Researcher: The target is an HPt domain-containing protein from Pedobacter: MEPYSYQTIDLSYLKELSMGDTGYELEMAEKFVELVSDEMIQLAAYLEGGDIEALKRLVHKMRSTIYLMGLRPKLIIAIEAIEYEKLAAEQLKFHVDAILTVCRKAKEEVLLFLDKTR

The starting design is a 64-residue minibinder: SLESLYRRATRDGRAAPELRRLYEQAAALIASGEEESDDPSIPPVDAVEAIFRFVIEVLEDREQ

Predicted complex (target, then binder):
């Protein structure tokens, strides 16, 4: 069908990097699912615990997790707000929730990609 | 540094031609004093570094 018709992820970067090596594609996609799952849990925990410095460090690290699946356009505004702005608690929660929503949808799409490709 | 990330990302030889292309494009931007190109097909330096860091994470996971 159409491998680039996902609503949230963009597999163009992964496809270009792998150059048809399906094993490489699966390995990168599986690692994405592992990393993003752990990071979503950590985001929620740091927000609930009020650990703002840990939140900032985590969203900085997430830049690496999200680029290969094409998520930067959807996430960069929220990531930069958390990293660099003075945010009230409600603003911080809004941006973290936005990141969690996009990552949940992306994870679902990558899992579908993995099922289709395996 | 960009070079250090590149060497770490390519150490097992997989995807090496594409990783080298990304490295060369980002290195050229840095040499020109730029962080991004006018050509939208050329990724900015921070995107290339993010890709390298992700690949390194996969490789280091295998070393457990």
């Amino acid at each position: 069908m159409e491998p680039y018709s996902y609503q949230t992820i963009d597999l163009s970067y992964l496809k270009e990097l792998s150059m048809g090596d399906t094993g490489y594609e699966l390995e990168m996609a599986e690692k994405f699912v592992e990393l993003v799952s752990d990071e979503m849990i950590q985001l929620a925990a740091y927000l609930e615990g009020g650990d703002i410095e840990a939140l900032k460090r985590l969203v900085h690290k997430m830049r690496s997790t999200i680029y290969l699946m094409g998520l930067r356009p959807k996430l960069i505004i929220a990531i930069e707000a958390i990293e660099y702005e003075k945010l009230a608690a409600e603003q911080l929660k809004f941006h973290v929730d936005a990141i969690l929503t996009v990552c949940r949808k992306a994870k679902e799409e990558v899992l579908l990609f993995l099922d289709k490709t395996r | 540094s960009l070079e250090s990330l590149y060497r770490r990302a390519t150490r097992d030889g997989r995807a090496a031609p594409e990783l080298r292309r990304l490295y060369e494009q980002a290195a050229a931007l840095i040499a020109s004093g730029e962080e991004e190109s006018d050509d939208p097909s050329i990724p900015p330096v921070d995107a290339v570094e993010a890709i390298f860091r992700f690949v390194i994470e996969v490789l280091e996971d295998r070393e457990q």

Where do they meet?

Modeller: On a mostly helical face of the target, where L17, M28, F32, L35 and Y67 offer nonpolar surface alongside the charged E16, E27 and K31. The binder approaches with its second and third helices and a loop. All structures and binding effects here are computed predictions, not experimental findings.

Researcher: Call the best design so far the parent. What is the net effect of R to K at position 53?

Modeller: Essentially none is predicted, so the parent stays. In the binder's third helix, either positive side chain only grazes target S64.

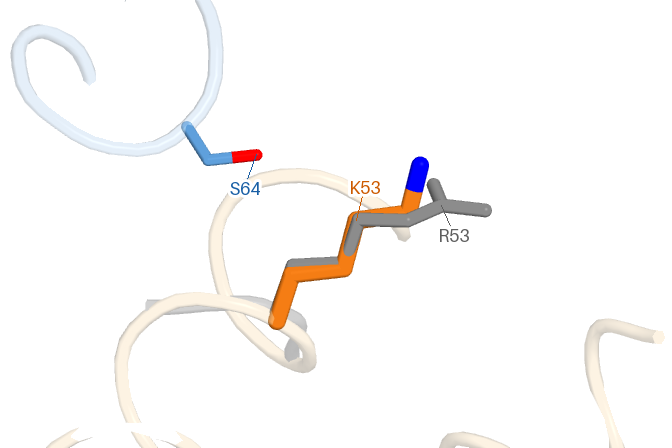
R to K at position 53 near target S64, with the old side chain gray, the new orange and target residues blue. Throughout, dashed lines are the polar contacts of just the one model drawn; a bond that most other predictions lack is treated as absent in the text.

Researcher: Do E to L at position 18 and V to A at position 55 together reduce affinity?

Modeller: Yes, predicted affinity falls, and both are dropped. In the second helix, leucine keeps glutamate's contact with target L17 but loses E16 and M19. In the third, alanine retains only a glancing touch on target M28. Neither substitution can be blamed alone.

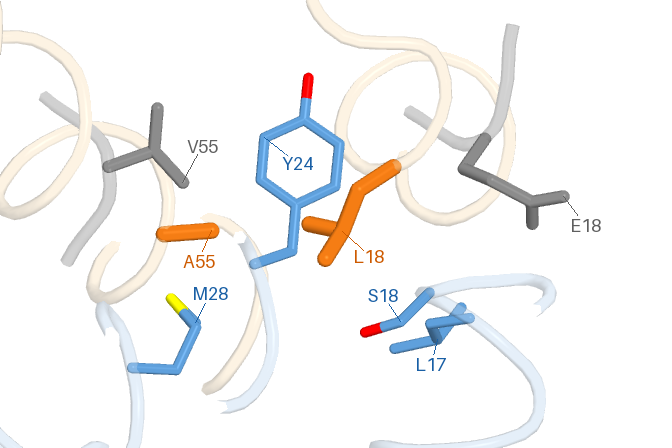
E to L at position 18 and V to A at position 55 near target L17, Y24 and M28, with the old binder overlaid on the new pose.

Researcher: Is E to F at position 18 better, worse or the same?

Modeller: Better in the prediction, and it becomes the parent. The glutamate sits close to target E16, a like charge. Phenylalanine packs against target Y13, E16 and L17, so it probably both relieves repulsion and buries more surface. Binder I51 also gains contact with target Y13.

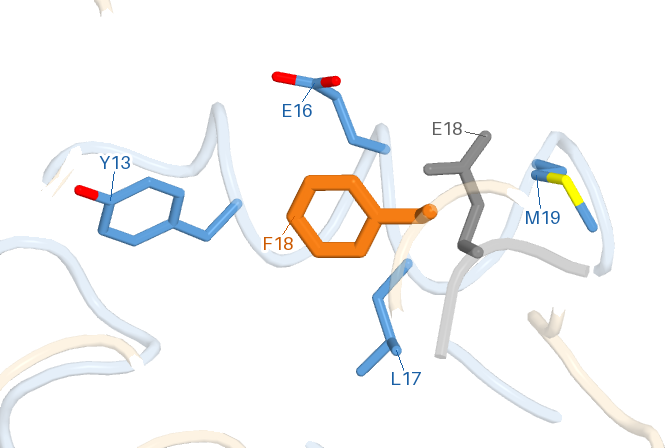
E to F at position 18, with target Y13, E16, L17 and M19.

Researcher: True or false: A to G at position 15 with I to V at position 42 favors binding.

Modeller: True, as modelled, and both loop substitutions carry forward. Alanine rests on target L17, whereas glycine only brushes L17 and Y24. Position 42 has no lasting target contact either way, and binder V55 shifts from target L17 to M28. These contacts don't explain the gain or say which substitution supplies it.

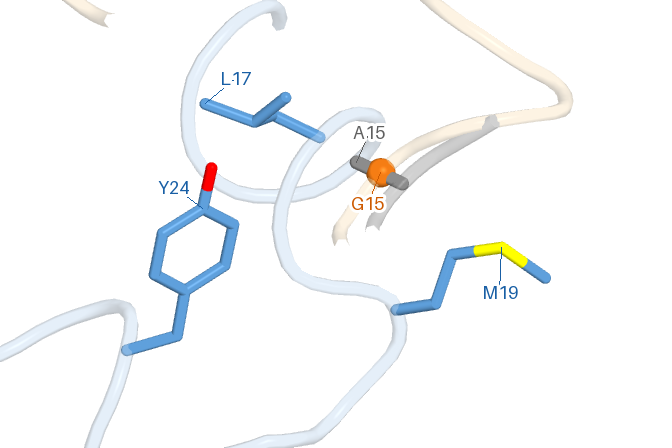
A to G at position 15, with target L17, M19 and Y24.

Researcher: What is the net effect of F to V at position 18?

Modeller: A predicted loss. Valine still meets target E16 and L17 but appears too short to reach Y13, so phenylalanine stays.

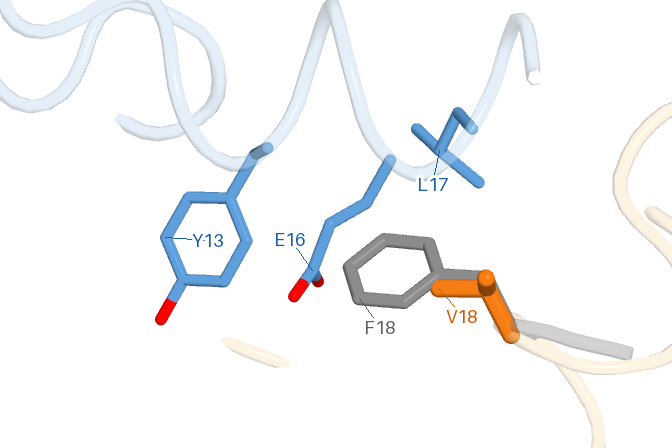
F to V at position 18, with target Y13, E16 and L17.

Researcher: Does P to E at position 44 reduce affinity?

Modeller: Yes, it is expected to. The loop proline lies against target R72. Glutamate adds a salt bridge to that arginine, but binder D46 loses its own, so the new pairing may displace a more useful one.

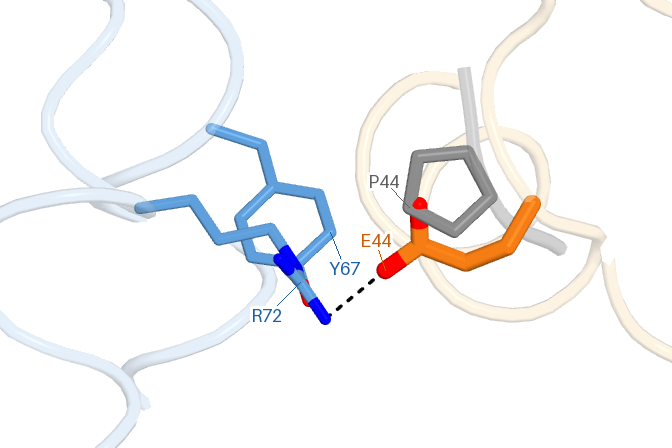
P to E at position 44, with target Y67 and R72.

Researcher: How does R to N at position 62 compare with the parent?

Modeller: Predicted binding is about the same, and arginine stays. This third-helix position trades packing and a salt bridge with target E27 for a hydrogen bond, suggesting that a neutral polar partner suffices.

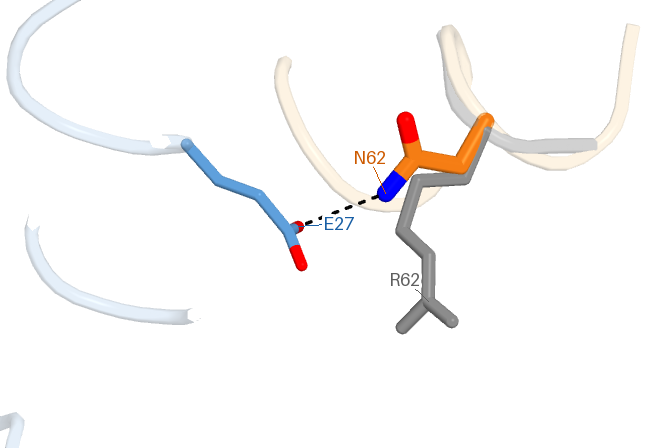
R to N at position 62, with target E27.

Researcher: True or false: R to D at position 21 favors binding.

Modeller: False; it is predicted to disfavor binding. Arginine forms a salt bridge from the second helix to target E16. Aspartate, shorter and of the same charge as E16, finds no stable contact.

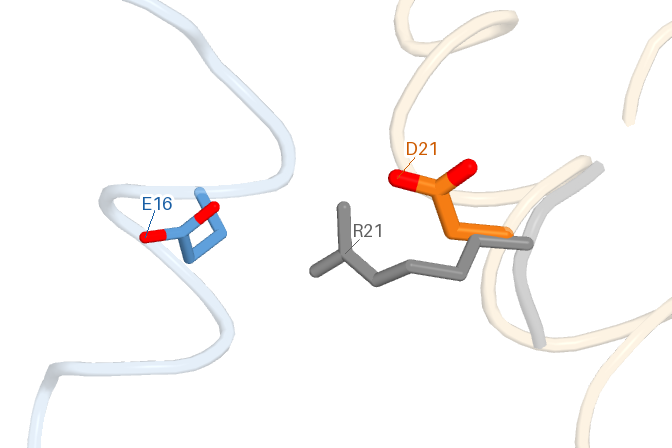
R to D at position 21, with target E16.

Researcher: What does D to N at position 46 do overall?

Modeller: It brings a large computed loss in binding. In the parent, this third-helix aspartate forms salt bridges with target R63 and R72 and a hydrogen bond with Y67. Asparagine is similar in size but neutral, and merely skims R63, which points to the charge as important.

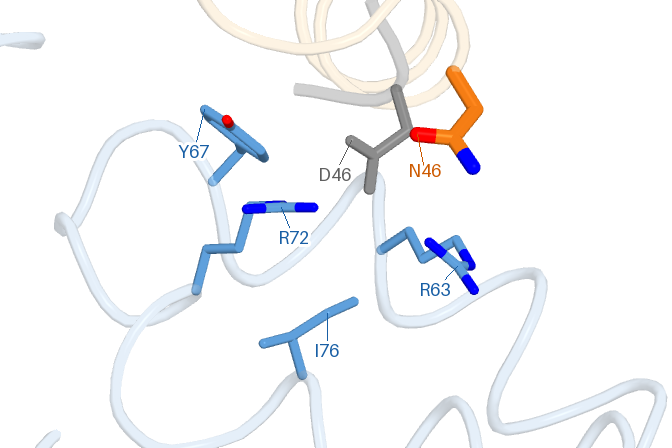
D to N at position 46, with target R63, Y67, R72 and I76.

Researcher: Does F to Y at position 18 reduce affinity?

Modeller: Yes, modelled affinity drops. Tyrosine keeps target E16 and L17 but loses Y13, while binder D46 and A50 lose contacts with target Y67. The added hydroxyl may change how the ring sits, so being aromatic seems insufficient.

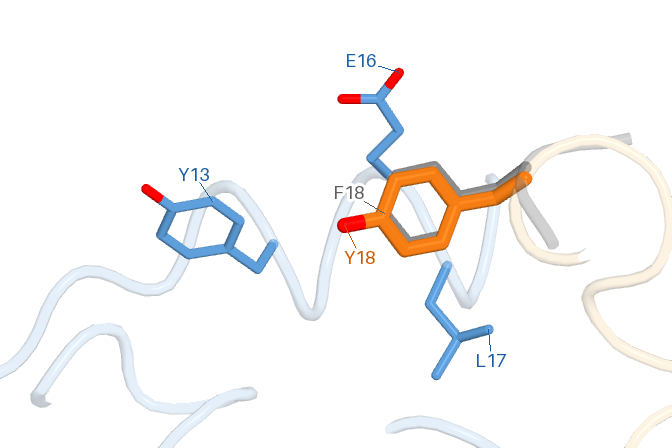
F to Y at position 18, with target Y13, E16 and L17.

Researcher: Is the candidate with D to F at position 46 better, worse or the same?

Modeller: Far worse, by prediction. Phenylalanine gives up the salt bridges and hydrogen bond and hardly reaches target R72. Nonpolar bulk seems a poor replacement for a negative charge between arginines.

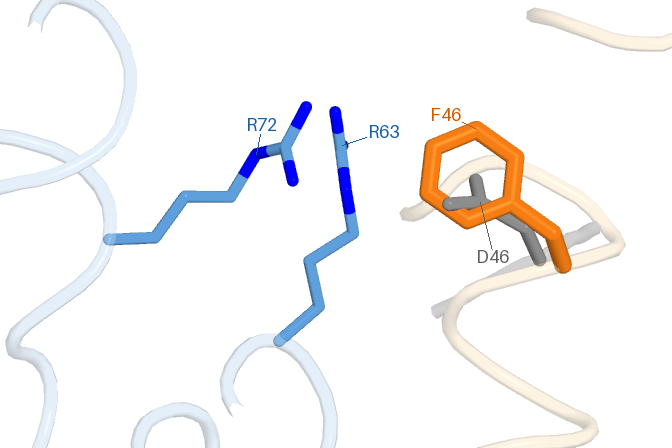
D to F at position 46 near target R63 and R72, with the old binder overlaid on the new pose.

Researcher: True or false: F to I at position 18 favors binding.

Modeller: False; predicted binding is far weaker. Like valine, isoleucine touches target E16 and L17 but misses Y13, so hydrophobicity alone apparently cannot replace the ring. The contacts don't explain why this loss is larger.

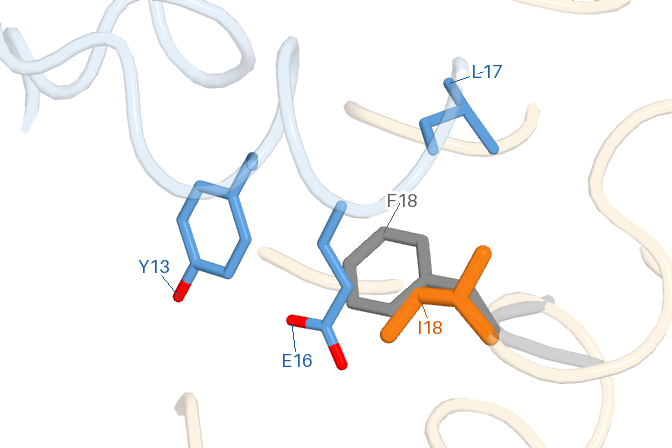
F to I at position 18, with target Y13, E16 and L17.

Researcher: What is the net effect of P to V at position 44?

Modeller: A loss in computed binding. Valine still lies against target R72, yet binder D46 again loses its bridge to that arginine. Proline's rigidity may hold the loop in a shape that supports the pairing.

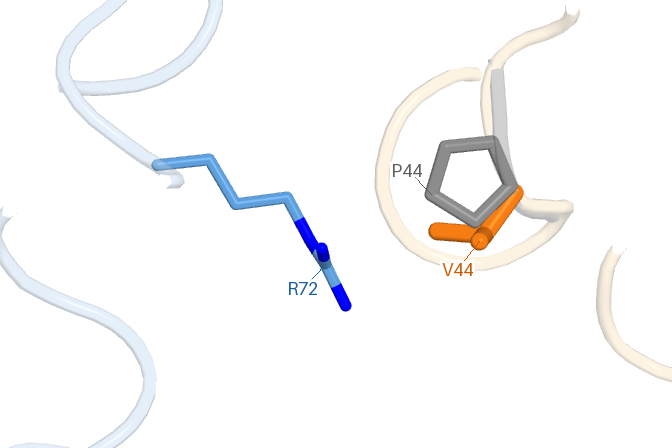
P to V at position 44, with target R72.

Researcher: Does F to Y at position 54 reduce affinity?

Modeller: Yes, in the prediction. This third-helix ring nestles among target M28, K31, F32, L35, S64, T65 and L68. Tyrosine keeps those neighbours and adds hydrogen bonds to the backbone of M28 and F32. These perhaps fail to repay the cost of burying a hydroxyl in a largely nonpolar pocket.

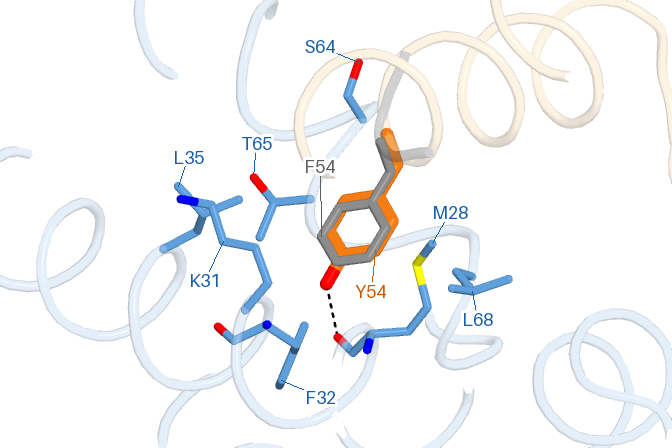
F to Y at position 54, with target residues including M28, F32, L35 and L68.

Researcher: Is Q to D at position 25 with P to T at position 44 better, worse or the same?

Modeller: Far worse, as modelled. Position 25, in the second helix, makes no persistent target contact before or after. Threonine has less contact with target R72 than proline, and binder D46 loses its bridge there. That echoes the other proline replacements, though the aspartate at 25 may contribute.

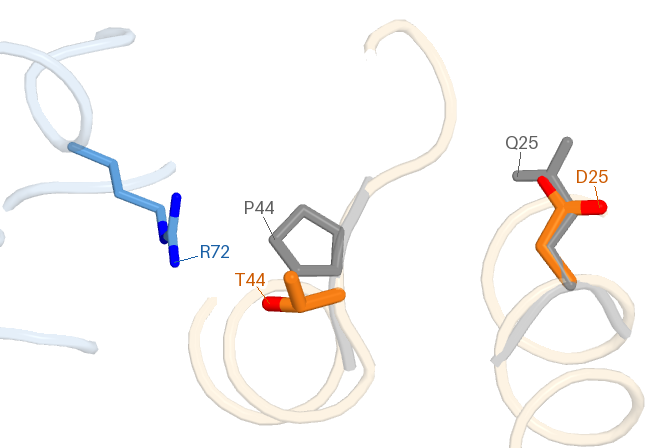
P to T at position 44 and Q to D at position 25, with target R72.

Researcher: True or false: G to I at position 15 favors binding.

Modeller: False; it is expected to disfavor binding strongly. Isoleucine presses on target L17 and Y24, which glycine only brushes, but binder R14 switches its salt bridge from target E27 to D21. A branched side chain may force this loop into a less suitable shape.

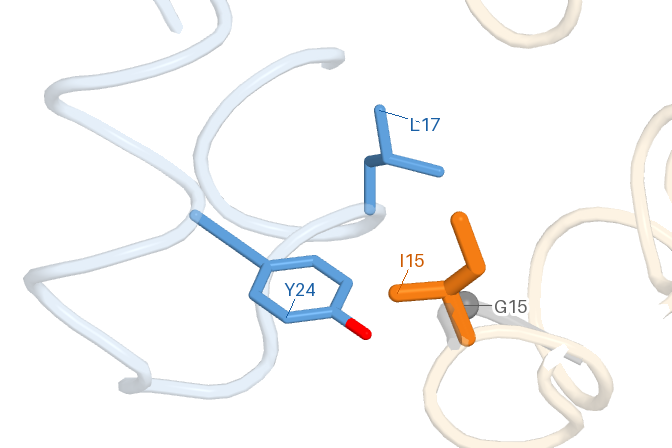
G to I at position 15, with target L17 and Y24.

Researcher: What is the net effect of A to Q at position 47?

Modeller: A predicted gain, making this candidate the parent. From the third helix, alanine reaches only target Y67. Glutamine also packs against Y13 and R72 and hydrogen-bonds to the Y67 backbone, so its length and amide probably both help. Binder E36 gains a salt bridge with target R72 too.

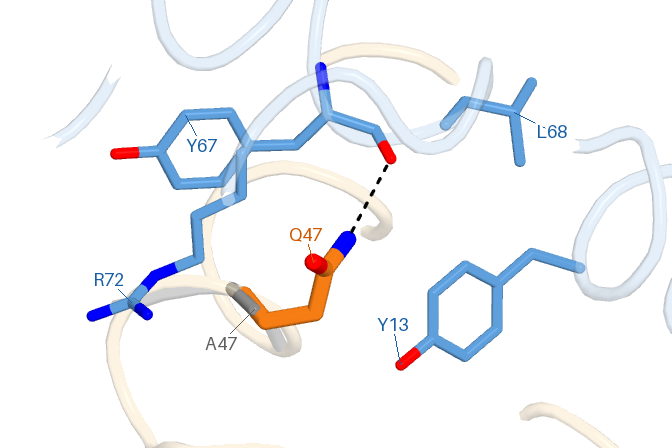
A to Q at position 47, with target Y13, Y67, L68 and R72.

Researcher: Does Q to H at position 47 reduce affinity?

Modeller: Yes, computed affinity falls sharply. Histidine keeps the same packing partners, but the backbone hydrogen bond disappears, as does the bridge from binder E36 to target R72. The stiffer ring probably cannot place a donor where glutamine does.

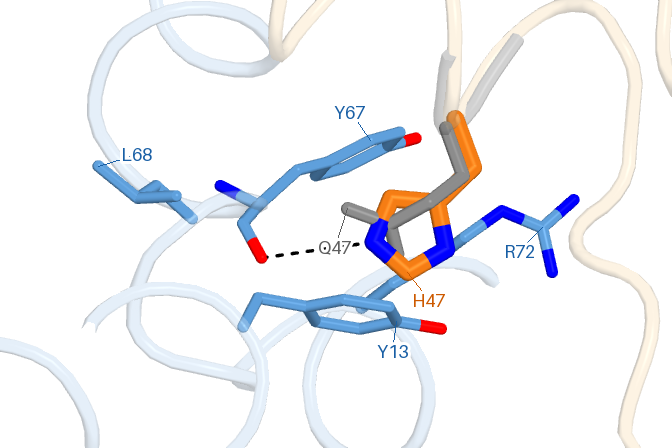
Q to H at position 47, with target Y13, Y67, L68 and R72.

Researcher: How does A to V at position 50 compare with the parent?

Modeller: It is predicted to bind far worse. This third-helix alanine fits against target Y67, whereas valine meets S64 instead. Binder D46 loses its bridge to target R63, and binder E36 and P44 lose contacts with target R72, suggesting that the extra bulk disturbs a close fit.

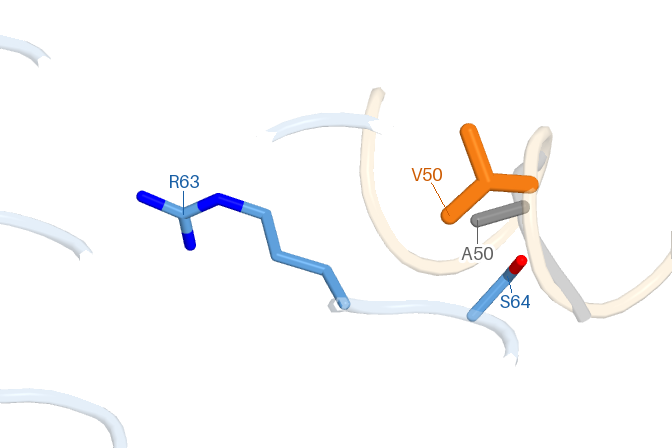
A to V at position 50 near target R63 and S64, with the old binder overlaid on the new pose.

Researcher: Which design is best overall?

Modeller: The one combining A to G at position 15, E to F at 18, I to V at 42 and A to Q at 47. It is predicted to bind far better than the start, with a confidently modelled interface: SLESLYRRATRDGRGAPFLRRLYEQAAALIASGEEESDDPSVPPVDQVEAIFRFVIEVLEDREQ

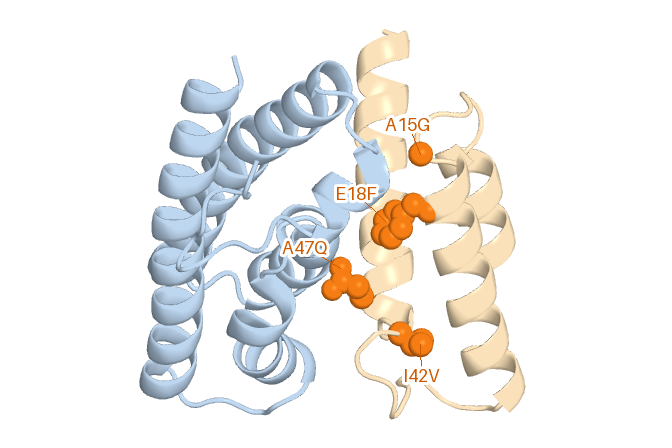
The final complex, with the target pale blue, the binder pale orange and side chains that differ from the start as orange spheres.

Researcher: What does this target want from a binder?

Modeller: The predictions favor phenylalanine at binder position 54, in the pocket around target M28 and F32, and at 18, reaching target Y13. They favor aspartate at 46 between target R63 and R72, glutamine at 47 bonding to the target's Y67 backbone, and arginine at 21 opposite target E16. Small residues at 15 and 50 and proline at 44 appear to support that fit, while 53 tolerates lysine and 62 asparagine.

They disfavor adding hydroxyls to those two rings, putting aliphatic side chains at 18, removing the charge at 46, reversing it at 21, and adding bulk at 15 or 50. A new contact can be a poor trade when it displaces an existing salt bridge.